# Antibody Fv variants against a Stenotrophomonas DUF4279 domain-containing protein

Target, the DUF4279 domain-containing protein: MSIQVTNISLRIWHPSMRASDIALEFGLTPRFSRTVGDPRPPSSDGGLYDETYVSMQLVSKASVELDEELRRWCDVLSAKARFLDEIVGGGGKAEFYVSLFTEALGGFELDHSLLKRIVELSLGVSVEIYPPVAG

Starting Fv, with heavy (H:) and light (L:) chains each numbered sequentially: VH: QVQLQESGPGLVKPSQTLSLTCSFSGFSLSDYGTSAGWIRQPSGKGLEWLAHINYEDDAYYNPSLKSRLTISKDTSKNQVSLKITSVTAADTAVYFCAHIWNDDLLILYWGQGTLVTVSS VL: DIQMTQSTSSLSASVGDRVTITCRASQSVGFDLNWYQQKPGKAVKLLIYFVILRASGVPSRFSGSGSGTDYTLTISSLQQEDFATYFCQQSLLLPLTFGQGTKLEIK

Folding the sequences together gives this model.
């Protein structure tokens, strides 16, 4: 078997909500965040971020089955379904962000019932697959 | 082939600003998931992460030095620069540039390092 | 901040020995634990990432393990080219933090 490590984050973009308010609603500590209107890095021409972004860890790099963990997190996030609808309805976006670290050929399945639950939460799924990195 | 090359002043006097530049080849600093940054090692001591900047220009700083650090990126030259203000002897170290992978924060590649000595 | 501790600063061993280098985190870092090799005059090299994954080109005699707060790097049969300083590093939270290093010397 080939998928050794799995990471899952909840990622949210929004044109006007503050990153701190989004994180507070989920009760999760962001790993990365910025709020619309915050300055970009110094020494550049200075521009401002044009949208809010929050990334919150759900599964911190673990040897787990992707479908089982997504199902579990759909259960946990079901209490926030209205807030997720509010995010998307306000012009935002929300998704599971999945990183899969592999040694060899492997795969996963997102069956119909799981996909239905993800859609009902107004969530997308982004998957990045990482072959063995050079040392 | 990925290569990282540091360029620095060698010697800096106390209270001055230390400026470092890293040139990258084998990938672009605008490539998806790419972050570049700086790590230092004082002689005979451990490694200390200083700062990095990602492909979307989000910058992150070690809070213990944040007020003195500025990281910047020049994508057209494929270069990342670091400035450290108000240096003291504690800033004497070998400075490494580094390629950091996306939000996983893995340091994939390191430069050879450049020694900076802070001395009168 | 997450502090990383390598309690052994220097360790002597002979070619062919099994060597274990330990690292402790001040809080659990899960799989966000990496190992690097540093030799004088050479770039620092990634050996093991996310506790268990070997970087491409790293010999199979290198392996990593651990859970909770305690992690190990193992060299199953030490070779002449393996004497170096080895650092653990956590990648769970900023600031990124490193152990102070374990220098492996050949007897």
């Amino acid at each position: 078997m080939s998928i050794q490590v799995t990471n899952i984050s909840l990622r949210i973009w929004h044109p006007s909500m503050r990153a701190s308010d989004i994180a507070l609603e989920f009760g999760l500590t962001p790993r990365f965040s910025r709020t619309v209107g915050d300055p970009r890095p110094p020494s550049s021409d200075g521009g401002l971020y044009d949208e809010t972004y929050v990334s919150m860890q759900l599964v911190s790099k673990a040897s787990v089955e992707l479908d089982e963990e997504l199902r579990r997190w759909c259960d946990v996030l079901s209490a926030k379904a209205r807030f997720l609808d509010e995010i998307v309805g306000g012009g935002g976006k929300a998704e599971f962000y999945v990183s899969l670290f592999t040694e060899a050929l492997g795969g996963f399945e997102l069956d119909h019932s799981l996909l239905k639950r993800i859609v009902e939460l107004s969530l997308g799924v982004s998957v990045e697959i990482y072959p063995p990195v050079a040392g | 082939q990925v290569q990282l090359q540091e360029s620095g002043p060698g010697l800096v006097k106390p209270s001055q600003t230390l400026s470092l530049t890293c040139s990258f080849s084998g990938f672009s600093l605008s490539d998806y998931g790419t972050s570049a940054g700086w790590i230092r090692q004082p002689s005979g001591k451990g490694l200390e992460w200083l700062a990095h900047i990602n492909y979307e220009d989000d910058a992150y700083y070690n809070p213990s030095l944040k007020s003195r650090l500025t990281i910047s990126k020049d994508t057209s030259k494929n270069q990342v620069s670091l400035k450290i203000t108000s240096v003291t002897a504690a800033d004497t170290a070998v400075y490494f540039c580094a390629h950091i992978w996306n939000d996983d924060l893995l340091i994939l590649y390191w430069g050879q390092g450049t020694l900076v000595t802070v001395s009168s | 901040d997450i502090q990383m501790t390598q309690s052994t600063s220097s360790l002597s061993a002979s070619v062919g020995d099994r060597v274990t280098i330990t690292c402790r985190a001040s809080q659990s870092v899960g799989f966000d634990l990496n190992w690097y090799q540093q030799k004088p005059g050479k770039a620092v090299k990634l050996l093991i990432y996310f506790v268990i994954l070997r970087a491409s080109g790293v010999p199979s005699r290198f392996s990593g393990s651990g859970s909770g707060t305690d992690y190990t790097l193992t060299i199953s049969s030490l070779q002449q080219e393996d004497f170096a300083t080895y650092f653990c590093q956590q990648s769970l939270l900023l600031p990124l933090t490193f152990g102070q290093g374990t220098k492996l010397e050949i007897k």

All structures here are modelled, and every effect on binding is a prediction rather than a measurement.

## Step 1: H:Tyr60Lys and H:Trp101Ile

In the starting design, the first reference, H:Tyr60 of CDR-H2 rests against target Phe32, while H:Trp101 of CDR-H3 touches and hydrogen-bonds to target Tyr130. With lysine and isoleucine in their respective places, computed binding goes down. The variant cannot be placed reliably on the target, so its contacts are unknown. Losing aromatic packing is a plausible cause, but neither substitution can be blamed separately.

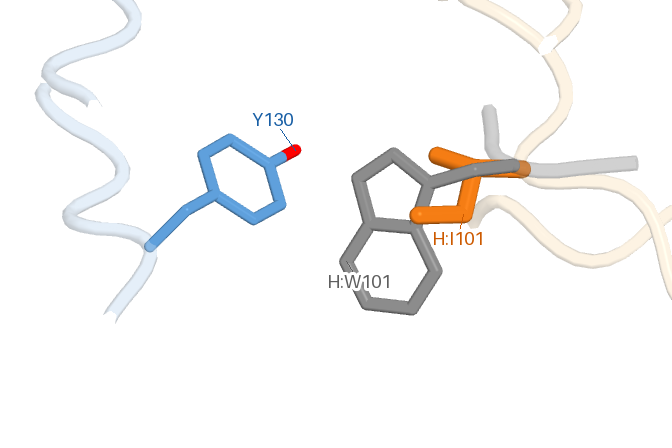
H:Trp101Ile beside target Tyr130, with the old side chain gray, the new one orange and the target blue. Dashes in these pictures mark polar contacts in a single prediction; the text follows the consensus of the predictions, so the two can differ.

## Step 2: L:Phe31Trp

L:Phe31 in CDR-L1 lies against target Val5, Lys61 and Ala62. Tryptophan leaves computed binding about level, and phenylalanine stays. The larger ring trades Val5 for target Ser60 and hydrogen-bonds to its backbone, apparently an even exchange.

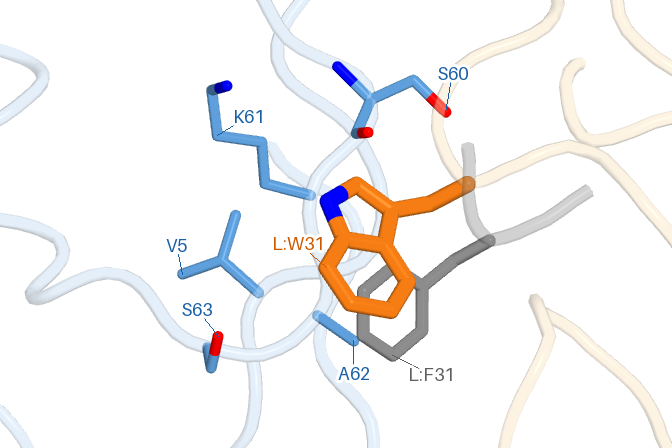
L:Phe31Trp with target Val5, Ser60, Lys61 and Ala62.

## Step 3: L:Phe50Thr

L:Phe50 in CDR-L2 contacts target Lys61 and Phe101. Computed binding hardly moves with threonine, so the reference stands. Threonine keeps Phe101 and meets target Val5 instead of Lys61, which suggests that a ring is dispensable here.

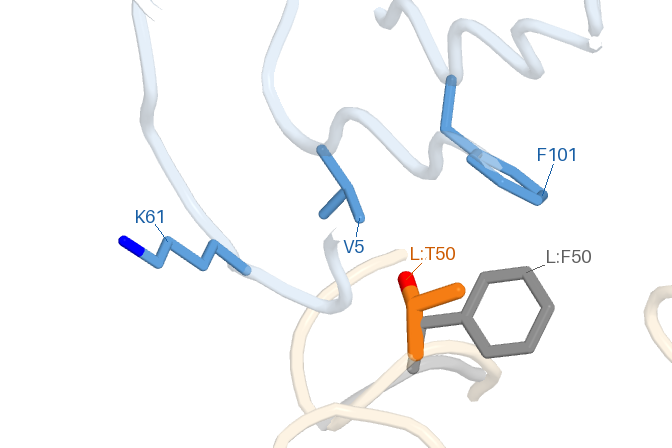
L:Phe50Thr with target Val5, Lys61 and Phe101.

## Step 4: H:Asp104His

H:Asp104 in CDR-H3 forms a salt bridge with target Lys61 and sits against target Phe101. With histidine, computed binding goes up sharply, and this variant becomes the reference.

Histidine gives up the salt bridge but fits among target Asn7, Lys61, Phe101 and Tyr130, hydrogen-bonding to target Ser99 and Tyr130. Next door, H:Asp103 shifts from target Phe32 to Tyr97. This partly aromatic, partly polar site probably suits a ring that can both pack and hydrogen-bond better than a carboxylate, which is costly to take out of water.

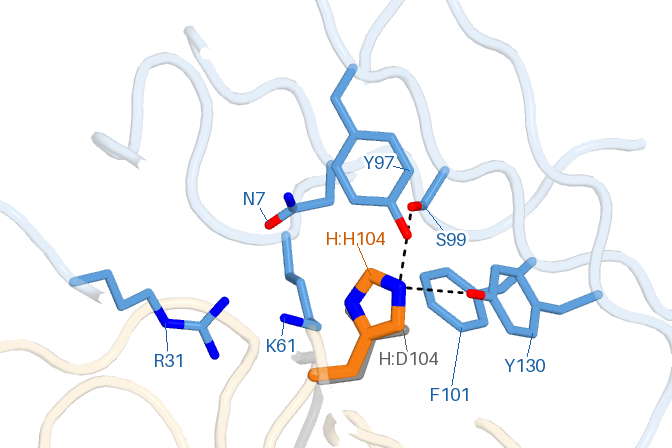
H:Asp104His among target Asn7, Lys61, Ser99, Phe101 and Tyr130.

## Step 5: H:Asp103Gly

H:Asp103 in CDR-H3 touches and hydrogen-bonds to target Tyr97, and its backbone bonds to target Arg31. Computed binding goes down with glycine. Only the backbone bond survives, so the side chain seems to contribute; glycine may also loosen the loop carrying H:His104.

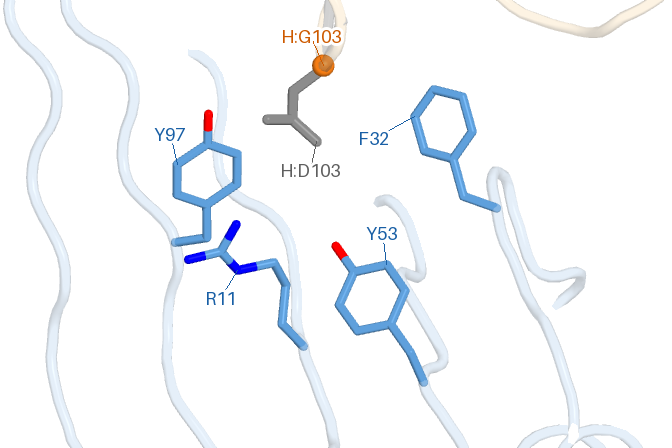
H:Asp103Gly with target Arg11, Phe32, Tyr53 and Tyr97.

## Step 6: H:Glu56Tyr

H:Glu56 in CDR-H2 makes a backbone hydrogen bond to target Arg40. When it becomes tyrosine, computed binding goes down. Tyrosine only grazes Arg40, and H:Asp103 loses its hold on target Tyr97. Removing a negative charge near an arginine may add to the cost.

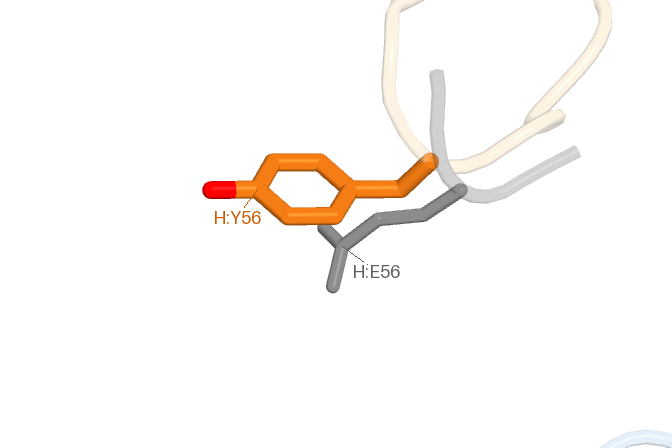
H:Glu56Tyr, with no target residue near enough to be drawn.

## Step 7: L:Ser91Glu

L:Ser91 in CDR-L3 bonds to target Arg31 through its backbone. Computed binding goes down with glutamate, even though that bond persists and salt bridges form with target Arg31 and Lys61. Meanwhile L:Phe31 loses target Val5 and Ala62. The new charge pairs may not repay the disturbance to CDR-L1 and the cost of burying another acid.

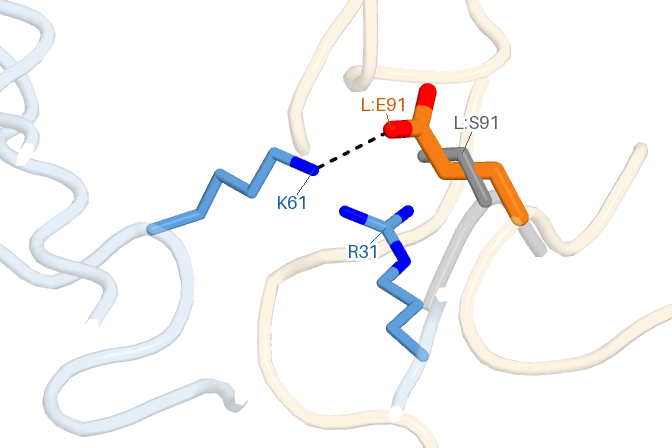
L:Ser91Glu with target Arg31 and Lys61.

## Step 8: L:Asp32Glu and L:Ala55Thr

L:Asp32 in CDR-L1 forms a salt bridge with target Lys61, and L:Ala55 in CDR-L2 scarcely reaches target Val133. With glutamate and threonine respectively, computed binding goes up, and both enter the reference.

The longer acid bridges to target Arg31 as well as Lys61, while threonine settles against Val133. Each appears to close a small gap, but the credit cannot be divided between them.

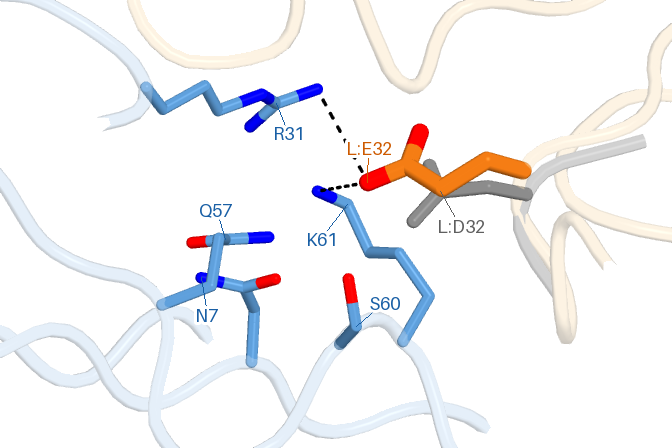
L:Asp32Glu with target Asn7, Arg31, Gln57, Ser60 and Lys61.

## Step 9: L:Phe31Met and L:Leu53Arg

L:Phe31 covers target Val5, Lys61 and Ala62, and L:Leu53 in CDR-L2 meets target Gln4, Val5 and Phe101. Computed binding goes down when they become methionine and arginine. Methionine retains only Lys61. Arginine gains a salt bridge with target Glu103 and bonds to the backbones of target Ile3 and Phe101. Lost nonpolar packing may outweigh these polar gains, though neither substitution is tested alone.

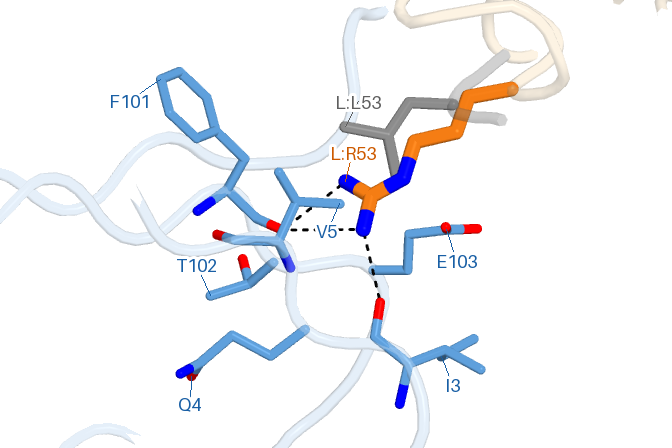
L:Leu53Arg with target Ile3, Gln4, Val5, Phe101 and Glu103.

## Step 10: H:Leu108Ala

H:Leu108 in CDR-H3 touches target Val133. Trimming it to alanine leaves computed binding essentially unchanged, and the reference keeps leucine. Alanine still reaches Val133, so the extra bulk seems to add little.

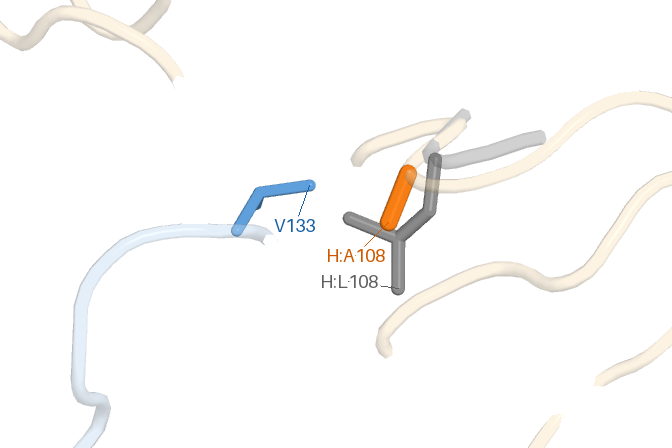
H:Leu108Ala beside target Val133.

## Step 11: L:Thr55Leu

L:Thr55 also lies against target Val133. With leucine here, computed binding goes down. Leucine contacts Val133 and target Gly135, but framework residues L:Leu46 and L:Tyr49 lose Val133, including the tyrosine's hydrogen bond to its backbone. The larger side chain probably pushes the target's tail away from these neighbours.

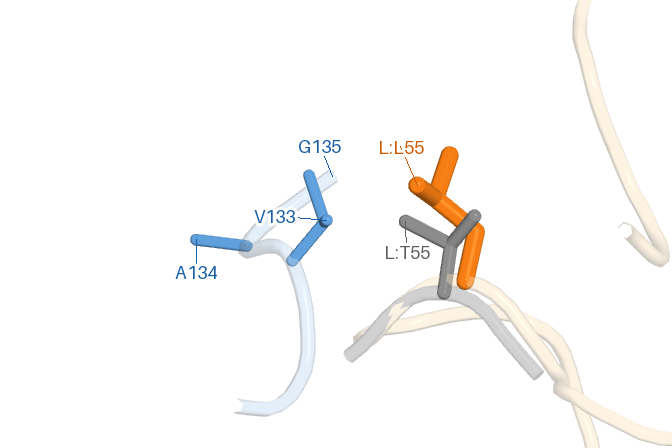
L:Thr55Leu with target Val133, Ala134 and Gly135.

## Step 12: H:Asp103Glu

H:Asp103 holds target Tyr97 and Arg31 but sits near the like charge of target Glu128. Computed binding stays about the same with glutamate, which is not carried forward. It escapes Glu128, stays against Tyr97 and forms a salt bridge with target Arg11, gains that may just offset its lost hydrogen bond to Tyr97.

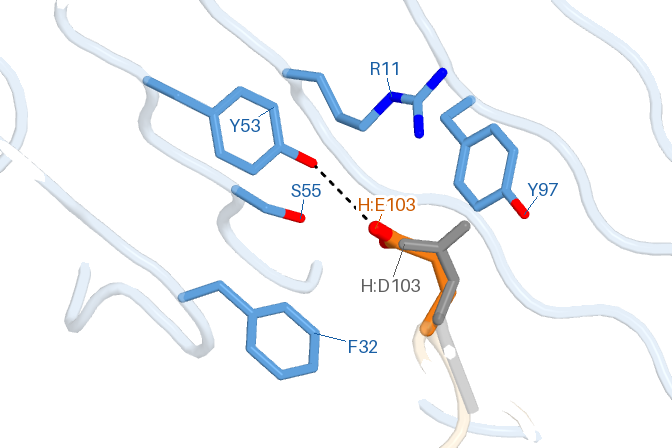
H:Asp103Glu with target Arg11, Phe32, Ser55 and Tyr97.

## Step 13: L:Ser91Tyr

L:Ser91, with its backbone bond to target Arg31, now becomes tyrosine. There is no clear change in computed binding, and serine remains. The backbone bond persists and the ring adds no contact. L:Glu32 gains hydrogen bonds while CDR-H3 loses contacts with target Arg31 and Lys61, and these shifts may cancel.

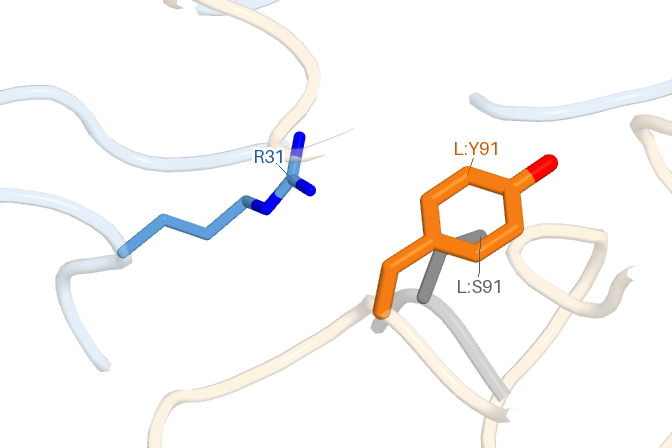
L:Ser91Tyr beside target Arg31.

## Step 14: L:Gly30Ser

L:Gly30 in CDR-L1 has no lasting contact with the target. Computed binding goes up with serine, which joins the reference. Its backbone hydrogen-bonds to target Ser60, and L:Glu32 gains a bond to target Gln57. Since serine bonds through its main chain, it may help by steadying the loop in a suitable shape.

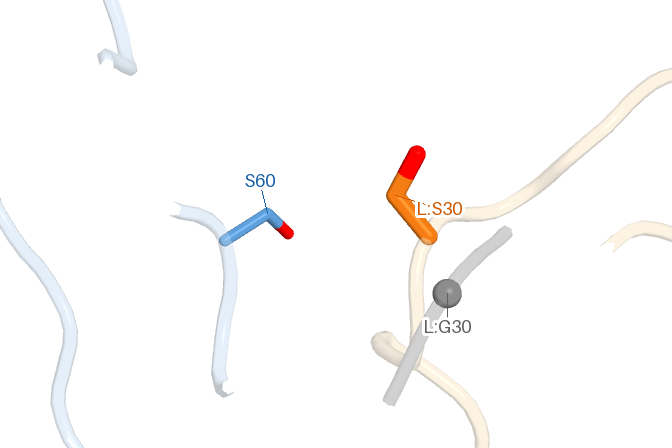
L:Gly30Ser beside target Ser60.

## Step 15: H:Asp103Leu

H:Asp103, still bonded to target Tyr97 and close to target Glu128, is replaced by the similarly shaped but nonpolar leucine. Computed binding goes down. Leucine lies against target Phe32 and Tyr97 without the hydrogen bond, and H:His104 loses its backbone bond to target Arg31. Together with glycine and glutamate, this suggests that a polar side-chain interaction matters more here than relief from charge repulsion.

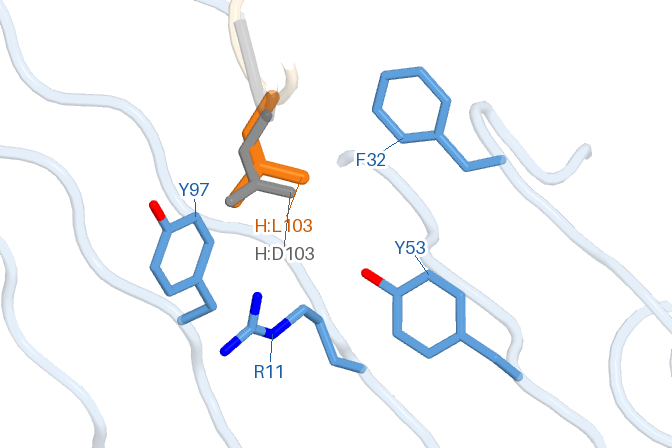
H:Asp103Leu with target Arg11, Phe32, Tyr53 and Tyr97.

## Step 16: H:His104Asp and L:Phe50Tyr

H:His104 nestles among target Asn7, Lys61, Ser99, Phe101 and Tyr130, and L:Phe50 shares Lys61 and Phe101. With aspartate and tyrosine respectively, computed binding goes down steeply. Aspartate pairs with Lys61 and bonds to Tyr130 but loses Asn7, Ser99 and the aromatic packing. Tyrosine keeps the old ring's contacts and adds target Val5. Step 4 points to the loss of histidine as the likely main cause, although tyrosine's own effect is unknown.

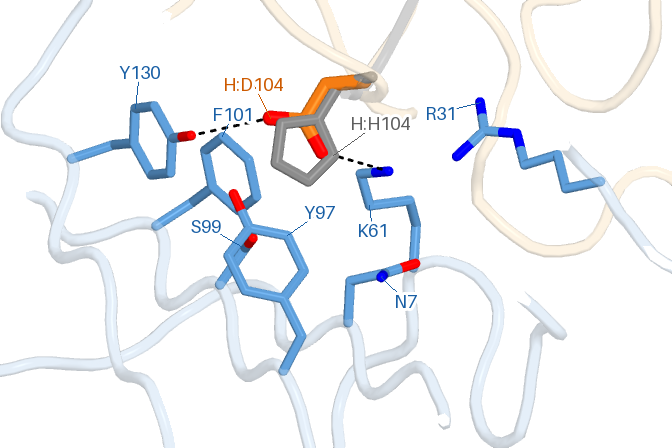
H:His104Asp among target Asn7, Lys61, Ser99, Phe101 and Tyr130.

## The design with H:Asp104His, L:Gly30Ser, L:Asp32Glu and L:Ala55Thr

The reference from step 14 ranks best overall, with a confidently modelled interface and computed binding far above that of the start.

Its sequence: VH: QVQLQESGPGLVKPSQTLSLTCSFSGFSLSDYGTSAGWIRQPSGKGLEWLAHINYEDDAYYNPSLKSRLTISKDTSKNQVSLKITSVTAADTAVYFCAHIWNDHLLILYWGQGTLVTVSS VL: DIQMTQSTSSLSASVGDRVTITCRASQSVSFELNWYQQKPGKAVKLLIYFVILRTSGVPSRFSGSGSGTDYTLTISSLQQEDFATYFCQQSLLLPLTFGQGTKLEIK

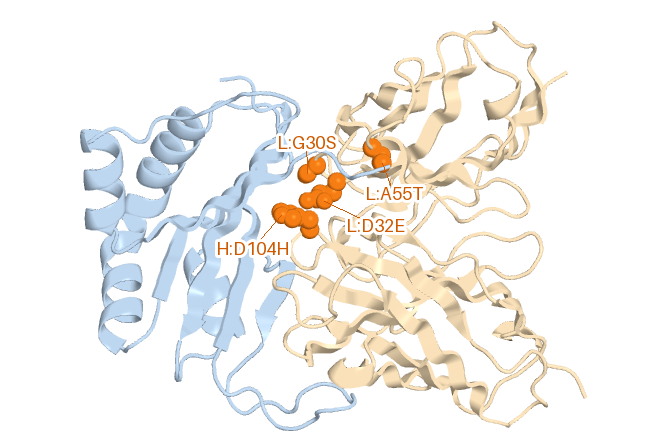
The whole complex, with the target pale blue, the Fv pale orange and side chains that differ from the start as orange spheres.

## What this target wants from a binder

The predictions most clearly favor histidine at H:104, whose ring meets target Phe101 and Tyr130 while hydrogen-bonding to target Ser99. Beside it they favor an acid at H:103, either aspartate or glutamate. In the light chain they prefer serine to glycine at L:30. They also favor, as a pair, glutamate at L:32 spanning target Arg31 and Lys61, and threonine at L:55 against target Val133.

The models support keeping H:Glu56 and two pairs changed only jointly: H:Tyr60 with H:Trp101, and L:Phe31 with L:Leu53. They tolerate, one at a time, tryptophan at L:31, threonine at L:50, tyrosine at L:91 and alanine at H:108.

They disfavor aspartate at H:104, glycine or leucine at H:103, the bulk of leucine at L:55 and glutamate at L:91. Extra salt bridges alone are a poor guide on this target: in steps 7 and 9 they come with lost packing around target Val5 and Ala62, and computed binding goes down.